# Design review: a minibinder against a DUF732 domain-containing protein

The target is a DUF732 domain-containing protein from *Mycolicibacterium holsaticum*.

Target sequence: MAVLALAAAPLAGADADDDFLDALADGGLSFPPAAVDNVIGGGHSVCQGWSAGDSYSDRVTDVAANIGGSQSLARIFVDAATNTLCPEYQSELP

Starting binder, a 94-residue minibinder: SERRERIAERLGNPENLSQDEFIMWLQFLINYFEQNPPEDPELRRLVEEAIARLRALREELRASPELTPEQRRRALELIALAQALVAAIQREQQ

The predicted pose of the binder on its target:
């Protein structure tokens, strides 16, 4: 009974990942095609950080470190990931 | 997969990158190579040389107050070389 309910819940997968990539493109972000899987993984890591209670500033700092240091690109990344992969955390965005 | 590929192609154009975006591209390529070491010794040597060049250019751009046309040309050339090596690694994995 509880197992069946859990099995029915996870529908977001590939569609949300593609929505995330679209949101990055709409925000003007660009990256090598070979990096797509790493970028998707980074987006899910943003969401895991929210569930762990990290602040927006913490998320931006972590992403910036992984993408070469840019705070402005990191904010685009965090906002896109939150809005598409974990919209339940949208209220945490400034 | 076709949606993902079209999105990635839209995202993957390095022609008009800012300085911060070039740094981010160099970082993603470094990460890809570190995560995907080739088995062929000759290819491995070329990839190790590319990583060294990617890191050197990343640091040069980080230290520069602005992206010069000469730096843009060198970044585009190095990205093109790196993407050819990515293709070679992907063929080996087939």
């Amino acid at each position: 009974m509880a197992v069946l309910a859990l099995a029915a819940a996870p529908l977001a997968g590939a569609d949300a990942d593609d929505d995330f990539l679209d949101a990055l493109a709409d925000g003007g972000l660009s990256f090598p095609p070979a990096a797509v899987d790493n970028v998707i993984g980074g987006g899910h890591s943003v969401c895991q950080g929210w569930s762990a209670g990290d602040s927006y500033s913490d998320r931006v700092t972590d992403v910036a470190a992984n993408i070469g240091g840019s705070q402005s690109l990191a904010r685009i990344f965090v906002d896109a990931a939150t809005n598409t992969l974990c919209p339940e955390y949208q209220s945490e965005l400034p | 997969s076709e949606r993902r590929e079209r999105i990635a192609e839209r995202l993957g154009n390095p022609e008009n990158l800012s300085q911060d975006e070039f740094i981010m591209w160099l970082q993603f390529l470094i990460n890809y190579f570190e995560q995907n070491p080739p088995e062929d010794p000759e290819l491995r040597r070329l990839v190790e040389e590319a990583i060294a060049r990617l890191r050197a250019l990343r640091e040069e751009l980080r230290a520069s107050p602005e992206l010069t046309p000469e730096q843009r040309r060198r970044a585009l050339e190095l990205i093109a070389l790196a993407q050819a090596l990515v293709a070679a690694i992907q063929r080996e994995q087939q």

The structures and the binding outcomes below are all computed, read from modelled complexes rather than measured.

## The first helix and the target's acidic stretch

When introduced into this binder, E2D is predicted to have no real effect on binding to the target. Residue 2 sits at the start of the binder's first helix and touches no target residue, either as glutamate or as aspartate. The replacement keeps the negative charge and shortens the side chain by one carbon, so a flat result is unsurprising away from the contact surface. The template stays as it was.

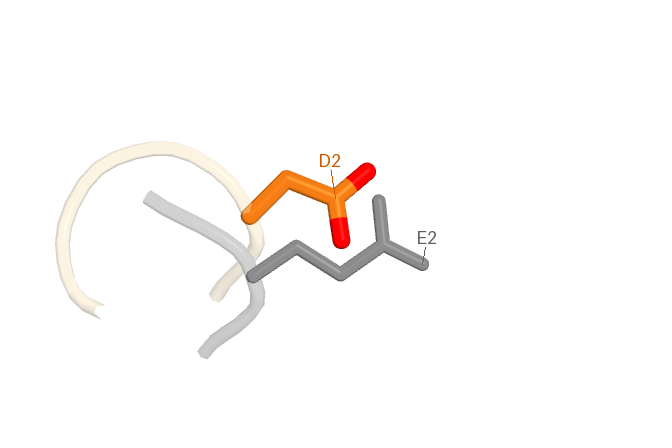
Close-up of E2D, with the old side chain gray, the new one orange and the target's residues blue; no target residue is close enough to be drawn. In every panel, a dashed line is a polar contact in that particular model; the text goes by what most predictions agree on, which may be fewer bonds.

R10F — predicted effect: neutral for binding. In the template, binder R10 lies further along the first helix and forms salt bridges with target D22 and D26. Phenylalanine carries no charge, so both are lost, and the new ring finds no lasting partner on the target. The neighbouring arginines R3 and R4 still face the acidic residues, which may be why the loss costs so little. The template is unchanged.

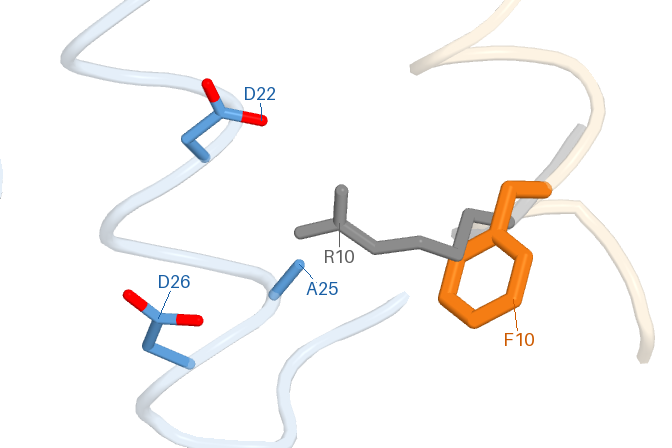
Close-up of R10F, with target residues D22, A25 and D26.

The A8G + I23M mutant is predicted to bind less strongly than the template. A8, on the first helix, rests against target P33, and glycine, with no side chain, gives that contact up. I23, on the second helix, sits against target G68; methionine there makes only fleeting contact with G68 and I67. Less nonpolar contact at both places may explain the drop, but the two replacements came together and cannot be told apart. Neither is kept.

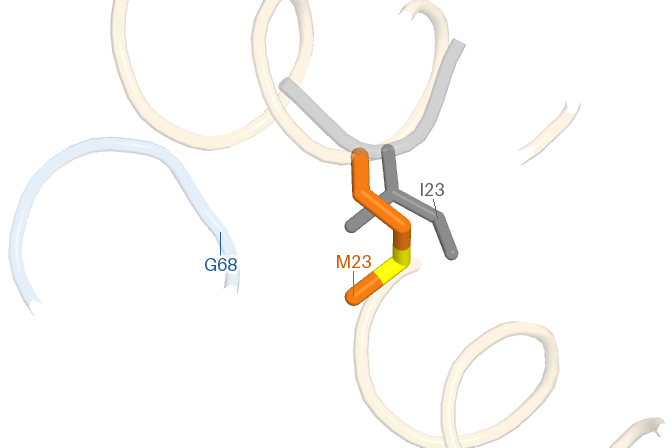
Close-up of I23M, with target residue G68.

## The loop after the first helix and the middle of the second

When introduced into this binder together, L11F + L46Q are predicted to improve binding to the target. L11 sits in the loop after the first helix, touching target A25 and F31 and making backbone hydrogen bonds to S30 and F31. Phenylalanine gives up those hydrogen bonds but reaches more of the surface: L21, A25, L29, S30 and F31. Residue 46, on the third helix, touches nothing on the target before or after. The larger nonpolar ring is the likelier source of the gain, though L46Q was never tried alone. Both replacements are carried forward as the new template.

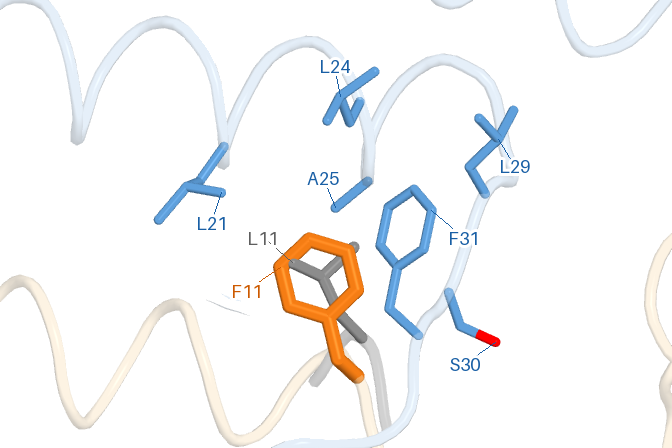
Close-up of L11F, with target residues L21, L24, A25, L29, S30 and F31.

F28A — predicted effect: neutral for binding. Binder F28, in the middle of the second helix, lies against target F31, P32, A35 and V39. Cut back to alanine, the residue keeps only P32. Losing that much nonpolar contact would normally be expected to hurt, and the contacts do not fully explain why it doesn't. A new salt bridge from binder R4 to target D37 may offset part of the loss. The template keeps F28.

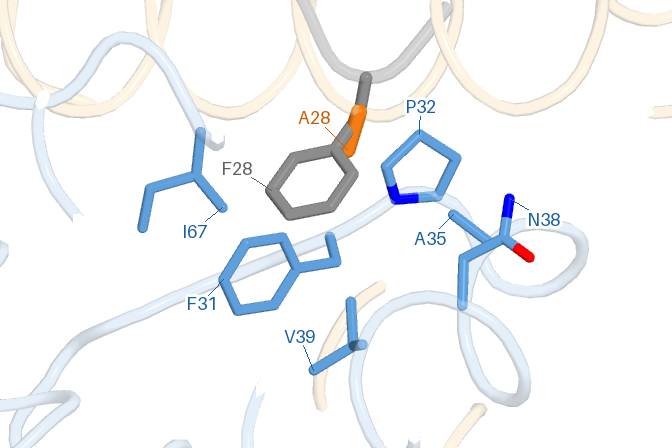
Close-up of F28A, with target residues F31, P32, A35, N38, V39 and I67.

The L17Y + M24R mutant is predicted to bind far less strongly than the template. L17, in the loop before the second helix, only grazes target S30, whereas M24, on that helix, sits against the nonpolar residues I67 and L73. With both replaced, the model no longer places either side chain reliably, so there are no new contacts to interpret. A positive charge facing a nonpolar patch is a plausible cause, but this pair alone cannot separate M24R from L17Y. The template stands.

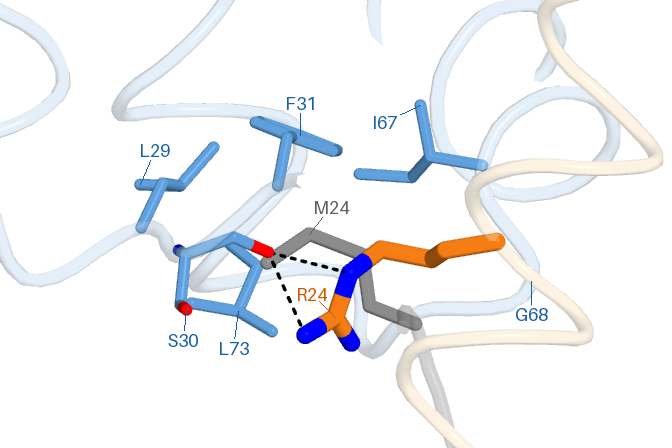
Close-up of M24R, with target residues L29, S30, F31, I67, G68 and L73.

When introduced into this binder, M24I is predicted to impair binding to the target severely. Isoleucine is as nonpolar as methionine, and here it even touches more of the target: F31 and G69 as well as I67 and L73. Elsewhere, binder E21 loses its contact with L73, and R62 loses its hydrogen bond to the backbone of G68. Those losses seem too small for so large a drop, and the contacts leave it largely unexplained. M24 remains in the template.

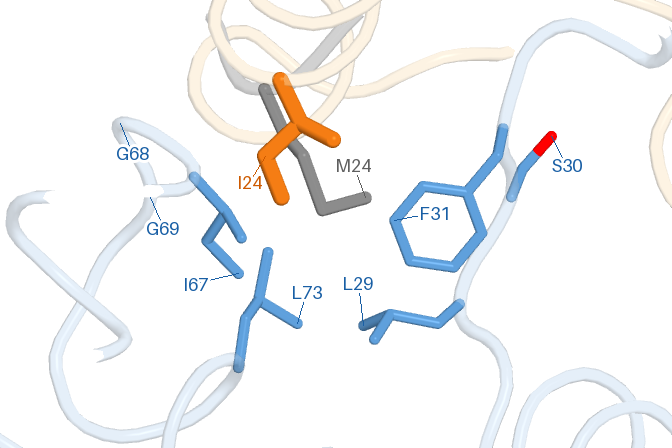
Close-up of M24I, with target residues L29, S30, F31, I67, G68, G69 and L73.

## Both ends of the contact surface

R3Y + D20Y — predicted effect: strongly unfavorable for binding. Binder R3, near the start of the first helix, forms salt bridges with target D19 and D22; tyrosine replaces them with hydrogen bonds to D22. D20, on the second helix, hydrogen-bonds to target S70, and tyrosine keeps contact with S70 without that bond. Exchanging a positive charge for a neutral ring beside several aspartates is a likely part of the cost, but the share due to each replacement is unknown. Both are dropped.

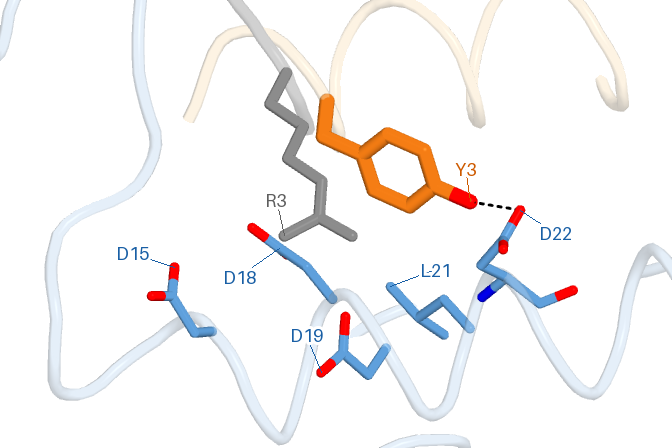
Close-up of R3Y, with target residues D15, D18, D19, L21 and D22.

The Q83N mutant is predicted to bind as strongly as the template. Q83 is on the fourth helix, at the rim of the interface, where it makes no more than marginal contact with target P33. Asparagine is the same kind of side chain, one carbon shorter, and it loses even that. So slight a contact probably contributed little to begin with. The template is not changed.

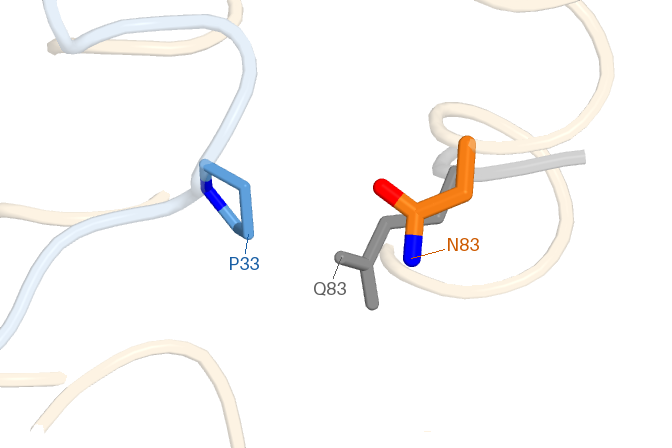
Close-up of Q83N, with target residue P33.

When introduced into this binder, I7V is predicted to have no real effect on binding to the target. I7, on the first helix, touches target D18, L21 and D22. Valine is slightly smaller and equally nonpolar; it loses D18 but stays against L21 and D22. Keeping most of the contact probably accounts for the even result. I7 stays in the template.

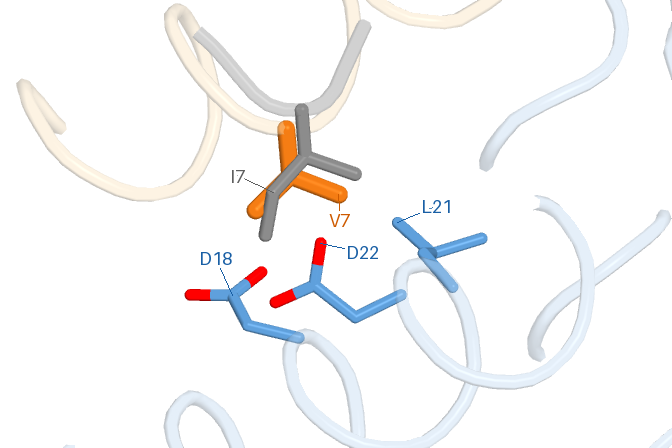
Close-up of I7V, with target residues D18, L21 and D22.

## Along the second helix

L29F + Q35Y — predicted effect: unfavorable for binding. Binder L29 rests on target P32, and phenylalanine does the same. Further along the helix, Q35 hydrogen-bonds to target N38; tyrosine loses that bond and stays only loosely near N38. The lost polar contact is one possible reason for the decline, but the pair was not separated, so L29F may share the blame. The template keeps L29 and Q35.

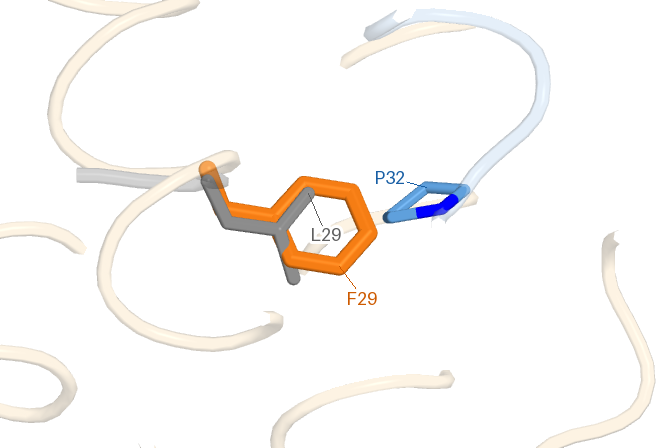
Close-up of L29F, with target residue P32.

The L17D + E21P mutant is predicted to bind less strongly than the template. L17 has only a slight contact with target S30, and aspartate has none. E21, near the start of the second helix, sits against target L73, a contact that proline largely gives up. Proline also fits poorly within a helix, which may add to the harm, though either replacement could be responsible. Neither is carried forward.

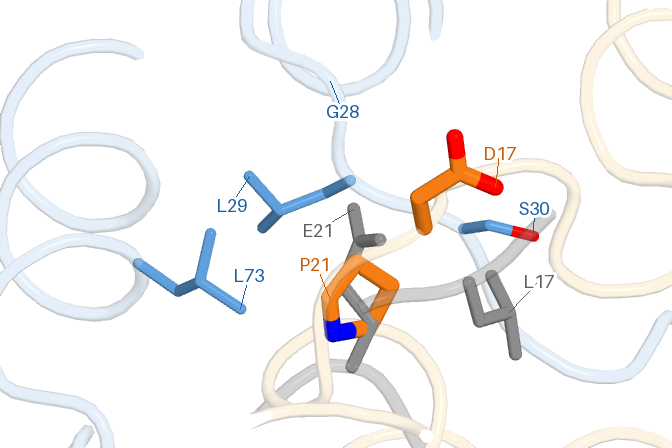
Close-up of E21P and L17D, with target residues G28, L29, S30 and L73.

When introduced into this binder, E21Q is predicted to have no real effect on binding to the target. Glutamine keeps the contact with target L73, and its side chain adds a hydrogen bond to the backbone of G28. It is close to glutamate in size but uncharged, which suggests that the negative charge at this position matters little. The template keeps E21.

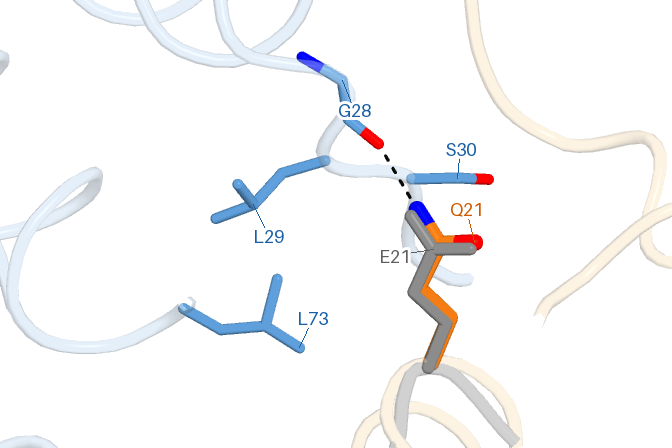
Close-up of E21Q, with target residues G28, L29, S30 and L73.

M24A + F28W — predicted effect: neutral for binding. Alanine at 24 gives up target L73 and keeps I67. Tryptophan at 28 holds all of the phenylalanine's contacts (F31, P32, A35 and V39) and adds N38, I67 and F77. The larger ring may make up for the smaller neighbour, but only the combined result is known. The template is unchanged.

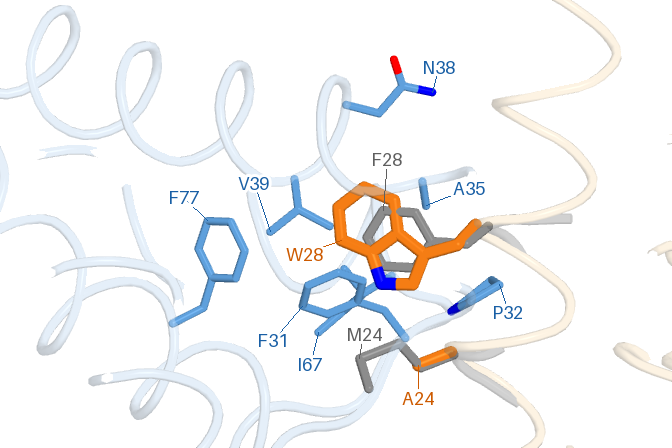
Close-up of F28W and M24A, with target residues F31, P32, A35, N38, V39, I67 and F77.

## The first helix again, its loop, and position 24

The A8L mutant is predicted to bind more strongly than the template. In the current template, A8 makes no lasting contact with the target. Leucine at this position reaches target F31 and V36, both nonpolar. Filling that space with a larger nonpolar side chain is the likely reason for the gain, and here a single replacement accounts for it. A8L is carried forward, joining L11F and L46Q in the new template.

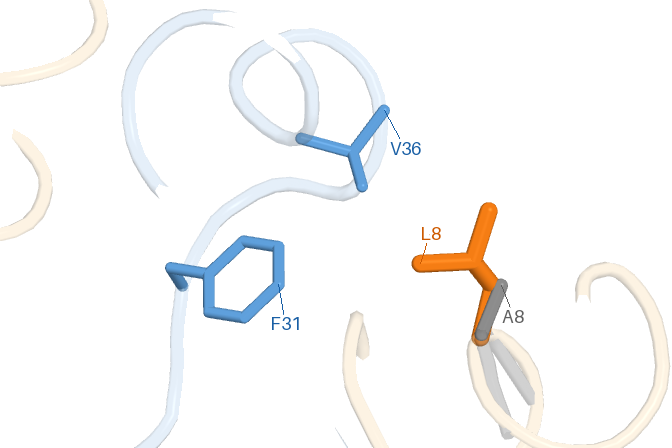
Close-up of A8L, with target residues F31 and V36.

When introduced into this binder, F11A is predicted to have no real effect on binding to the target. F11 now touches target L21, L24, A25, L29, S30 and F31; alanine keeps only F31, though it regains a backbone-to-backbone hydrogen bond there. Nearby, binder L8 picks up target P33. These small gains may offset the lost ring, so a large side chain at 11 does not look essential in this template. F11 is retained.

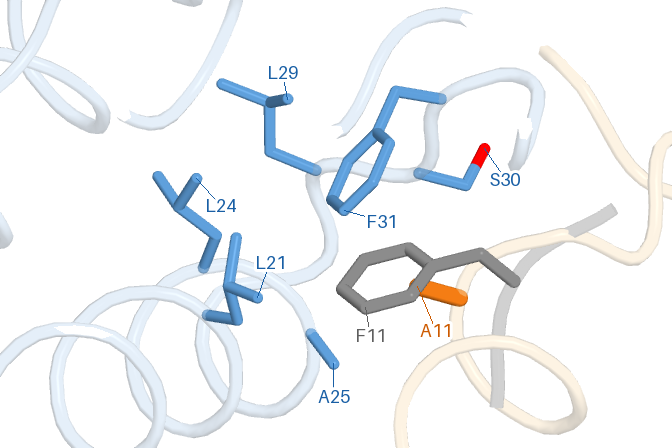
Close-up of F11A, with target residues L21, L24, A25, L29, S30 and F31.

M24R — predicted effect: strongly unfavorable for binding. This time the replacement is made alone. M24 touches target L29, I67 and L73; arginine holds only L73, and binder residues D20, E21 and I23 each lose a contact nearby. A charged side chain suits this nonpolar patch poorly, which probably explains much of the drop. The template keeps M24.

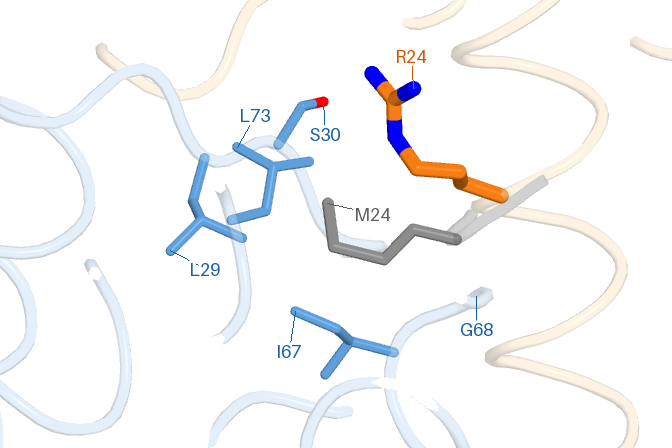
Close-up of M24R, with target residues L29, S30, I67, G68 and L73.

## The final binder and what this target wants

The best design overall is the template carrying L11F, L46Q and A8L, and it is predicted to bind better than the starting binder.

Final binder sequence: SERRERILERFGNPENLSQDEFIMWLQFLINYFEQNPPEDPELRRQVEEAIARLRALREELRASPELTPEQRRRALELIALAQALVAAIQREQQ

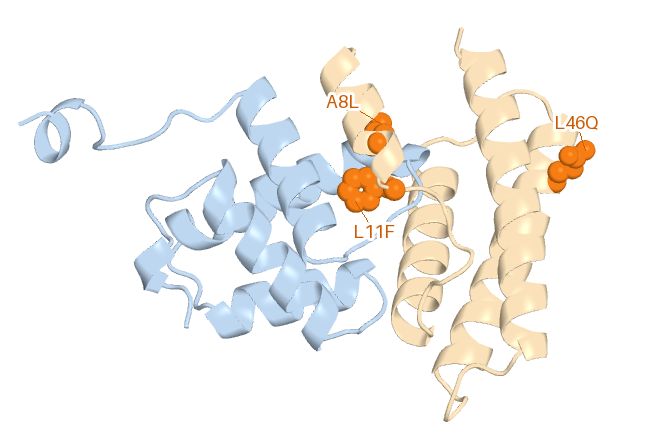
The whole final complex, with the target pale blue, the binder pale orange, and the side chains that differ from the start shown as orange spheres.

The predictions favor a binder that presents nonpolar side chains to the target's nonpolar surface and positive ones to its aspartates.

Position 24 is the most sensitive one tested. It faces L29, I67 and L73, and methionine is the best choice seen. Arginine should be avoided, and so should isoleucine, even though it is nonpolar. Alanine was tolerated, but only alongside F28W.

Position 8 wants a nonpolar side chain long enough to reach F31 and V36; leucine is clearly favored over alanine. Position 11 is more forgiving. Phenylalanine arrived with a predicted gain, but in company with L46Q, and alanine later did as well. Position 28 accepts alanine and, paired with M24A, tryptophan. Valine serves as well as isoleucine at position 7.

Toward D18, D19 and D22, arginines at positions 3 and 4 are the safer choice. Losing R3 coincided with a large predicted drop, although D20 changed too. R10 appears dispensable.

On the second helix, glutamate and glutamine both suit position 21, while proline there is best avoided. Q35, with its hydrogen bond to N38, and L29 are worth keeping, since changing them together hurt in the predictions. W25 touches S30, F31 and P32 but was never varied, so its importance remains open. Positions 2 and 83, which have little or no contact with the target, offer little to gain from the similar replacements tried.